# A nanobody against a DUF1905 domain-containing protein

The target was a DUF1905 domain-containing protein from Actinomycetes.

Target sequence: MAEFEVDAPLWLTDNGSWVFLSLPFDLADEIDDLTRGRQGGFGSVRVEVTLGPSTWRTSLFPAKAQETYVLPVKKAVRTAAGVAPGDVVHVRLRLVDA

Starting nanobody, numbered sequentially along the chain like the target: EVQLVESGGGLVQAGGSLGLSCSASGLIFSDYMMGWYRQAPGKQREFVARIDVMRETFYADTVKGRFTISRDNAKNTVYLQMNSLKPEDTAVYYCSSLDPEMDQYWGQGTLVTVSS

All structures and binding changes described here were computed rather than measured.

## Round 1: Val53 to Ile

The first mutation was Val53 to Ile, in the nanobody's CDR2. Predicted binding was essentially unaffected, and the starting design remained the template. Valine packed against the target's Trp18, and isoleucine kept that contact while also reaching Thr13. The extra methylene group fitted without evident benefit.

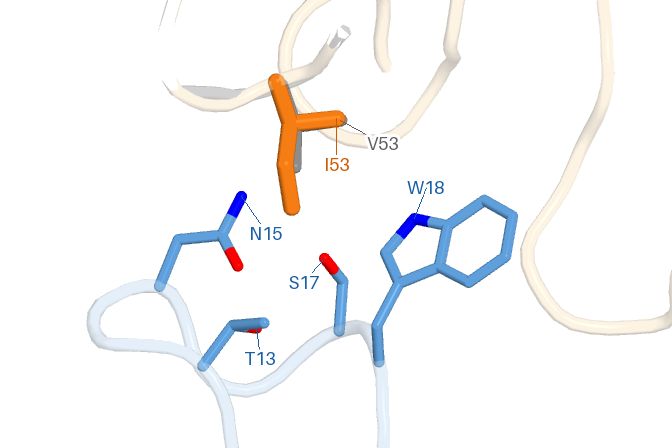
Val53 to Ile near target Thr13 and Trp18, with the old side chain in gray, the new one in orange and target residues in blue. Throughout, dashed lines are the polar contacts of just the one model drawn; only those that persist from model to model count as bonds in the text.

## Round 2: Asp31 to Gln, Phe58 to Tyr, Pro100 to Glu and Met102 to Phe

The variant combining Asp31 to Gln, Phe58 to Tyr, Pro100 to Glu and Met102 to Phe was predicted to bind less strongly and was set aside. It could not be placed reliably on the target. In the template, Pro100 and Met102 of CDR3 both lay against the target's Trp18. A charge and a rigid ring may have suited that surface poorly, but no single mutation could be blamed.

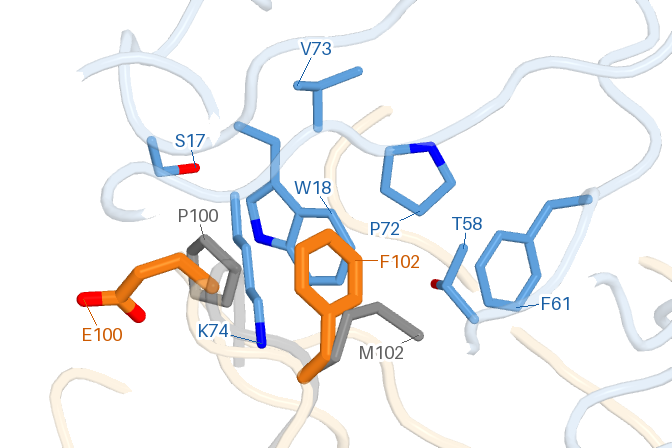
Met102 to Phe and Pro100 to Glu, with target Ser17, Trp18, Phe61 and Pro72.

## Round 3: Thr57 to Glu

Taken alone, Thr57 to Glu in CDR2 was expected to bind about as tightly as the template, which was retained. Both residues hydrogen-bonded to the target's Lys64 through their backbone, an interaction that need not depend on the side chain. The new carboxylate made no salt bridge with the lysine.

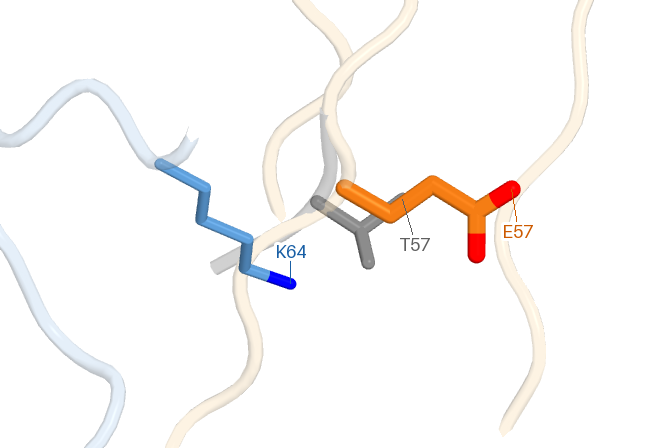
Thr57 to Glu beside target Lys64.

## Round 4: Phe58 to Tyr

Next came Phe58 to Tyr, also in CDR2. Modelled binding was about the same, so phenylalanine stayed. Its ring rested on the target's Pro62 and Lys64, whereas tyrosine rested on Pro62 and Gly43. Aromatic faces pack well against proline, and either ring apparently served.

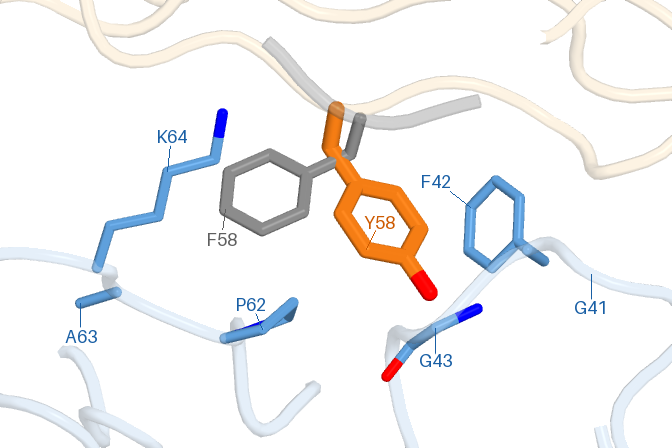
Phe58 to Tyr, with target Gly43, Pro62 and Lys64.

## Round 5: Glu56 to Leu, Phe58 to Lys, Ser97 to Leu and Asp99 to Tyr

The variant carrying Glu56 to Leu, Phe58 to Lys, Ser97 to Leu and Asp99 to Tyr was predicted to bind far less strongly and was dropped. Its position on the target was uncertain. Glu56 in CDR2 had accepted hydrogen bonds from the backbone of target Lys64 and Ala65, which a leucine side chain cannot do, and lysine at 58 would bring a like charge toward Lys64. Ser97 and Asp99 in CDR3 had made little or no contact, though their replacement could also have contributed.

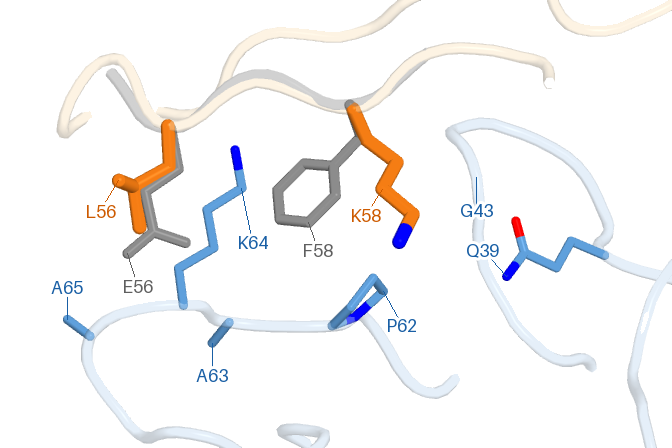
Glu56 to Leu and Phe58 to Lys, laid onto the template's pose near target Pro62, Lys64 and Ala65.

## Round 6: Asp31 to Ser, Ser96 to Tyr, Glu101 to Trp and Met102 to Leu

Taken together, Asp31 to Ser, Ser96 to Tyr, Glu101 to Trp and Met102 to Leu were expected to bind far less tightly than the template, which stood. No dependable binding geometry emerged. Tryptophan removed the carboxylate that had bonded to the backbone of target Lys75, while branched leucine replaced a flexible methionine lying against target Trp18, Phe61 and Pro72. Either might have mattered, as might the other two mutations.

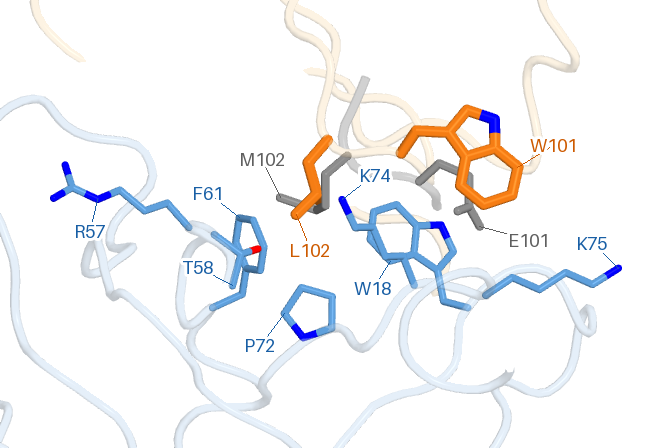
Met102 to Leu and Glu101 to Trp, with target Trp18, Phe61, Pro72 and Lys75.

## Round 7: Thr57 to Ser

Thr57 to Ser was then examined. Computed binding hardly moved, and the template was unchanged. The backbone hydrogen bond to target Lys64 persisted, as it had with glutamate, supporting the view that this side chain mattered little.

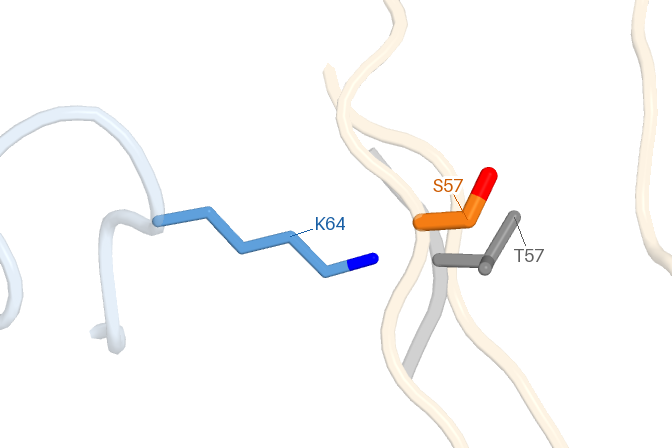
Thr57 to Ser beside target Lys64.

## Round 8: Asp31 to Tyr, Tyr32 to Asn, Val53 to Ile and Thr57 to Glu

The variant with Asp31 to Tyr, Tyr32 to Asn, Val53 to Ile and Thr57 to Glu was predicted to bind far more strongly and became the template. In CDR1, Tyr31 preserved the aspartate's packing on target Ser17 and its backbone hydrogen bond to Trp18, and also lay against Asn15. Position 32 made no lasting contact before or after, while Ile53 and Glu57 behaved as they had singly. Elsewhere, the nanobody's Ser96 came to rest on target Phe42, and its Glu101 stopped packing on Lys75.

Because the mutations at 53 and 57 had each been neutral, the CDR1 pair was the likelier source of the gain, perhaps through the broad face of the new ring. Neither was tested alone, however, and the four may have cooperated.

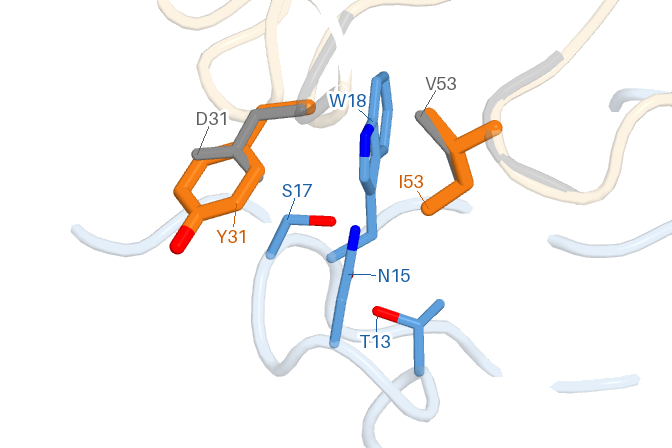
Asp31 to Tyr and Val53 to Ile, with target Thr13, Asn15, Ser17 and Trp18.

## Round 9: Met102 to Asn

On its own, Met102 to Asn was expected to bind far less tightly than the new template and was discarded. The model could not settle on a pose. Methionine had packed against target Trp18, Phe61 and Pro72, where sulfur and a pliable chain suit the rings. A shorter, polar amide would presumably fill that space poorly and shed water without compensation.

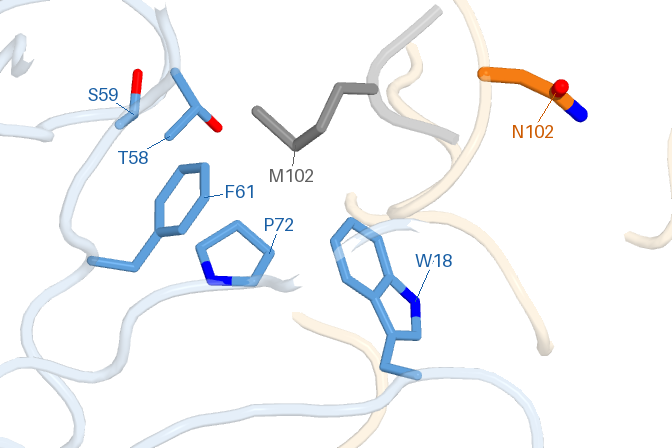
Met102 to Asn, laid onto the template's pose near target Trp18, Phe61 and Pro72.

## Round 10: Ser96 to Ala

This round examined Ser96 to Ala, at the base of CDR3. Predicted binding was practically unaffected, and serine was kept. Alanine only grazed the target's Phe42, against which serine had packed, so that contact seemed to contribute little.

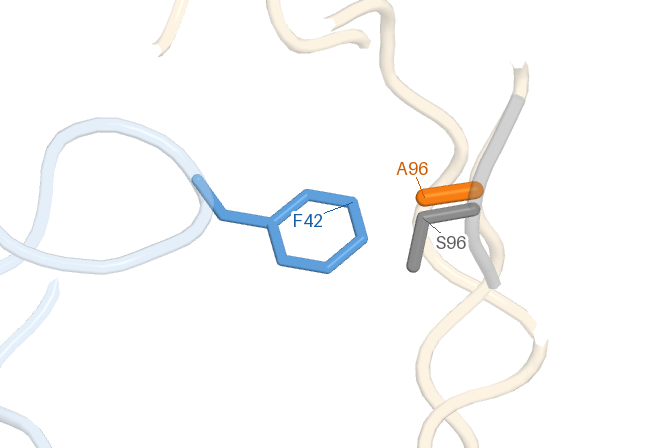
Ser96 to Ala beside target Phe42.

## Round 11: Gly35 to Ser

The Gly35 to Ser variant, altered at the end of CDR1, was predicted to bind more strongly and became the template. Glycine had brushed target Phe42, but serine made no persistent contact. The nanobody's Met33 also lost its packing on Phe42, and its Tyr37 lost contacts with Gly41 and Phe42. These losses did not explain the gain, which may have arisen within the nanobody, since serine restricts the backbone more than glycine does.

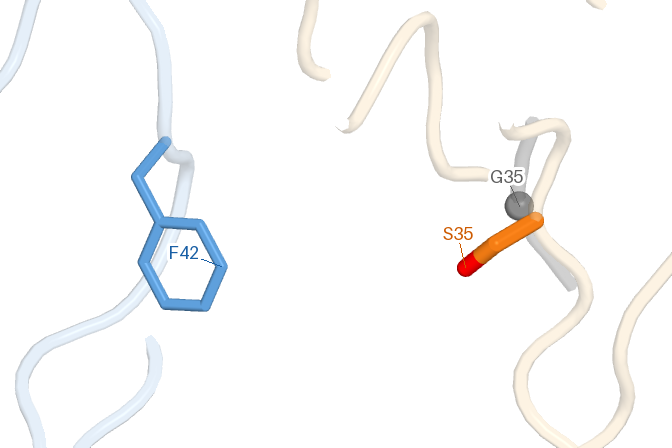
Gly35 to Ser near target Phe42.

## Round 12: Tyr31 to Pro

By itself, Tyr31 to Pro was expected to bind far less tightly than the template and was not kept. Proline retained the contact with target Ser17 and the backbone bond to Trp18 but no longer reached Asn15. The nanobody's Ser30 lost its backbone hydrogen bond to Asn15 as well. Proline's constraint on the loop may have compounded the loss of the aromatic ring.

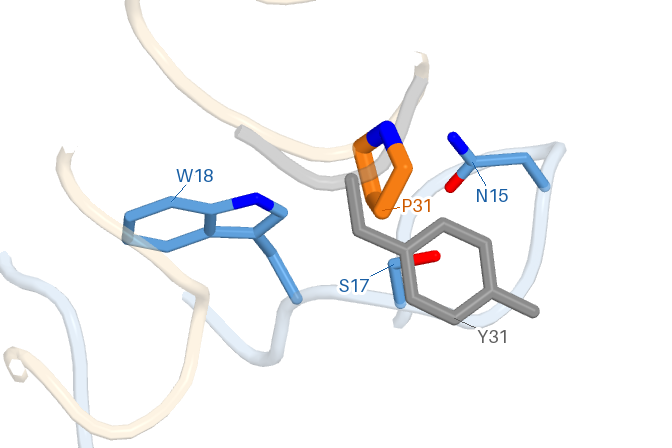
Tyr31 to Pro, with target Asn15, Ser17 and Trp18.

## Round 13: Pro100 to Met

Pro100 to Met was examined next. Modelled binding was greatly diminished, and proline stayed. The variant had no trustworthy pose. Proline had packed against target Ser17 and Trp18, and since methionine is also nonpolar, the result suggested that proline's compact shape or its stiffening of CDR3 was what counted.

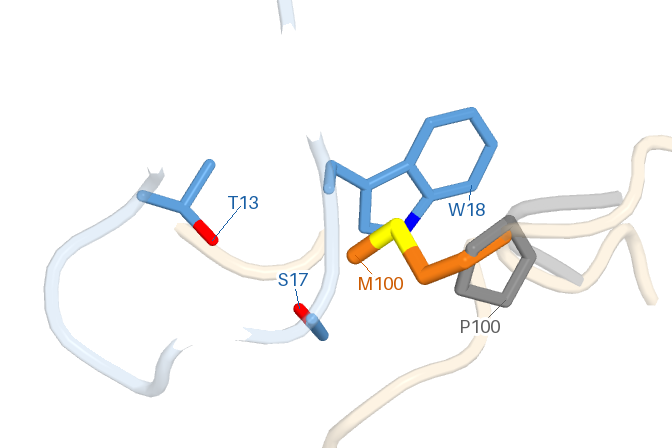
Pro100 to Met, laid onto the template's pose near target Ser17 and Trp18.

## Round 14: Glu101 to Gly

The Glu101 to Gly variant was predicted to bind far less strongly and was set aside. Its placement, too, was uncertain. Glutamate had hydrogen-bonded to the backbone of Lys75, in a target helix. Glycine removed the accepting side chain and may also have loosened CDR3 between Pro100 and Met102.

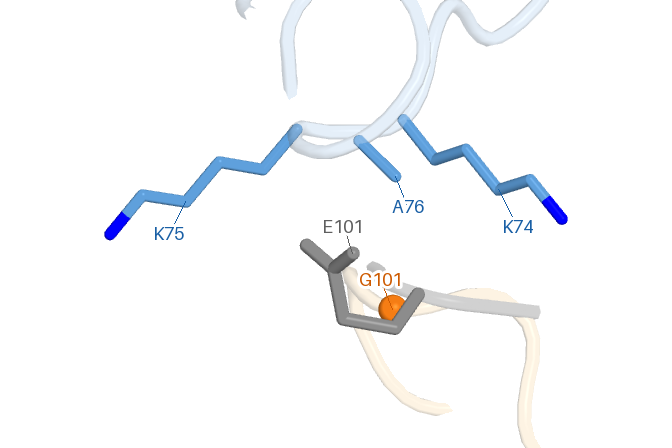
Glu101 to Gly, laid onto the template's pose near target Lys74, Lys75 and Ala76.

## Round 15: Tyr31 to Asn, Glu56 to Ala, Phe58 to Met and Pro100 to Val

In combination, Tyr31 to Asn, Glu56 to Ala, Phe58 to Met and Pro100 to Val were expected to bind far less tightly than the template, and none was adopted. Asn31 traded packing on target Asn15 for hydrogen bonds to Asn15 and Ser17. Ala56 gave up the bonds to the backbone of target Lys64 and Ala65, Met58 touched Pro62 but not Lys64, and Val100 kept the proline's partners.

The nanobody's Ser30 and Glu101 also lost their hydrogen bonds, while its Met33 gained contact with target Phe20. The new interactions evidently fell short of the losses, which could not be apportioned among the mutations.

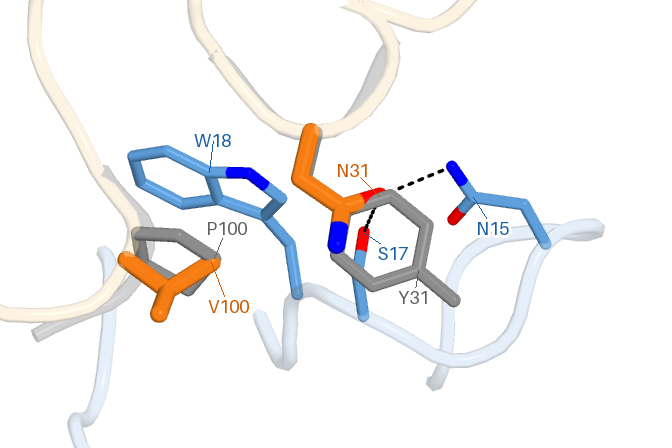
Tyr31 to Asn and Pro100 to Val, with target Asn15, Ser17 and Trp18.

## Round 16: Ile53 to Gln

Here Ile53 to Gln was examined. Computed binding was diminished, so isoleucine remained. Glutamine still touched target Trp18 but not Thr13, and the nanobody's Ser30 lost its bond to Asn15. Valine had also lacked the Thr13 contact without penalty, so a likelier cause was the polar amide beside the indole, or the accompanying change in CDR1.

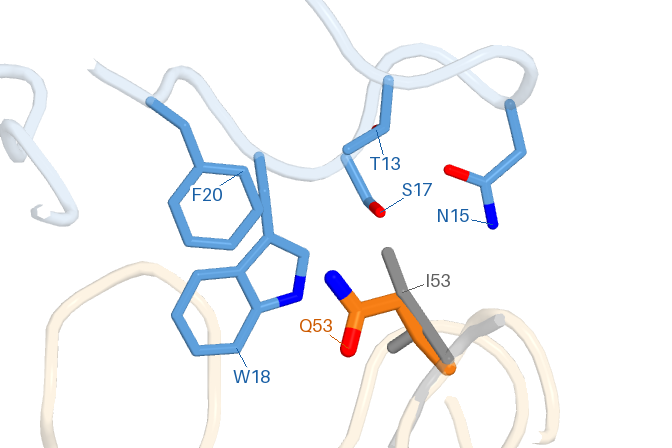
Ile53 to Gln, with target Thr13, Asn15 and Trp18.

## Round 17: Met54 to Val

The Met54 to Val variant was predicted to bind more strongly and became the template. Neither side chain made a stable contact with the target, so the contacts offered no explanation. A β-branched residue may have steadied CDR2 next to Ile53.

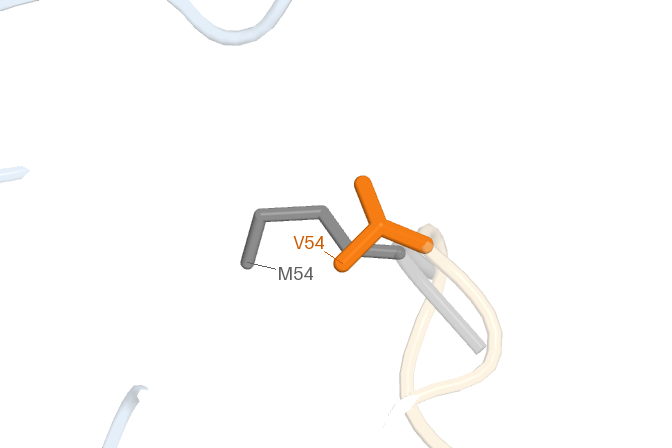
Met54 to Val, with no target residue close enough to be drawn.

## Round 18: Phe58 to Val

Taken alone, Phe58 to Val was expected to bind less tightly than the template, which was retained. Phenylalanine had packed on target Pro62 and Lys64, whereas valine merely skimmed Gly43 and Pro62, and the nanobody's Glu57 lost its backbone bond to Lys64. Given that tyrosine had been tolerated, the site appeared to need a broad ring over Pro62.

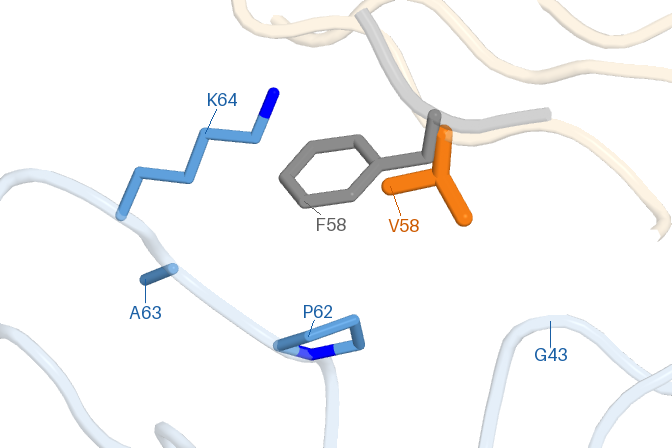
Phe58 to Val, with target Gly43, Pro62 and Lys64.

## The final design and what the target wanted

The best design was that of round 17, predicted to bind far more strongly than the start, with a confidently modelled interface. It carried Asp31 to Tyr, Tyr32 to Asn, Gly35 to Ser, Val53 to Ile, Met54 to Val and Thr57 to Glu.

Final sequence: EVQLVESGGGLVQAGGSLGLSCSASGLIFSYNMMSWYRQAPGKQREFVARIDIVREEFYADTVKGRFTISRDNAKNTVYLQMNSLKPEDTAVYYCSSLDPEMDQYWGQGTLVTVSS

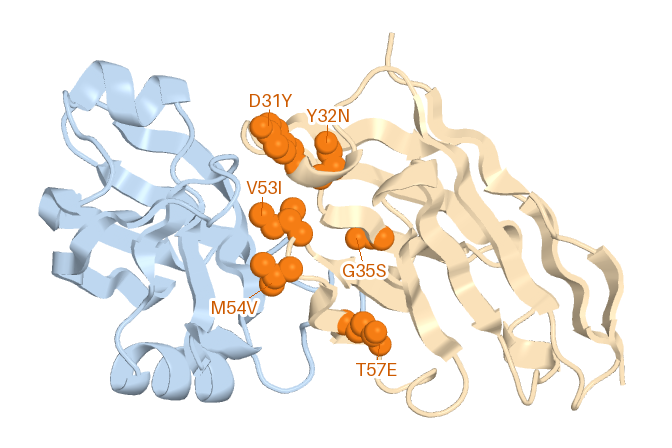
The final complex, with the target in pale blue, the nanobody in pale orange and side chains that differ from the start as orange spheres.

The predictions favored nonpolar packing around the target's Trp18 and Phe61, supplied by the nanobody's Met33, Ile53, Leu98, Pro100 and Met102. Position 53 accepted valine or isoleucine, whereas every variant that replaced Pro100 or Met102 fared worse. Aromatic rings were favored at 31, against target Asn15 and Ser17, and at 58, over Pro62.

Around this core, the preferred designs hydrogen-bonded to the target's backbone, using Glu56 for Lys64 and Ala65, Glu101 for Lys75, and Arg50 for the loop around Gly43. Of these, only Glu101 was tested singly. Position 57 tolerated each side chain tried, and Ser35 and Val54 were favored despite lacking steady target contacts.

The substitutions to avoid, according to the predictions, were polar amides at 53 or 102, proline at 31, a small aliphatic residue at 58, methionine at 100 and glycine at 101.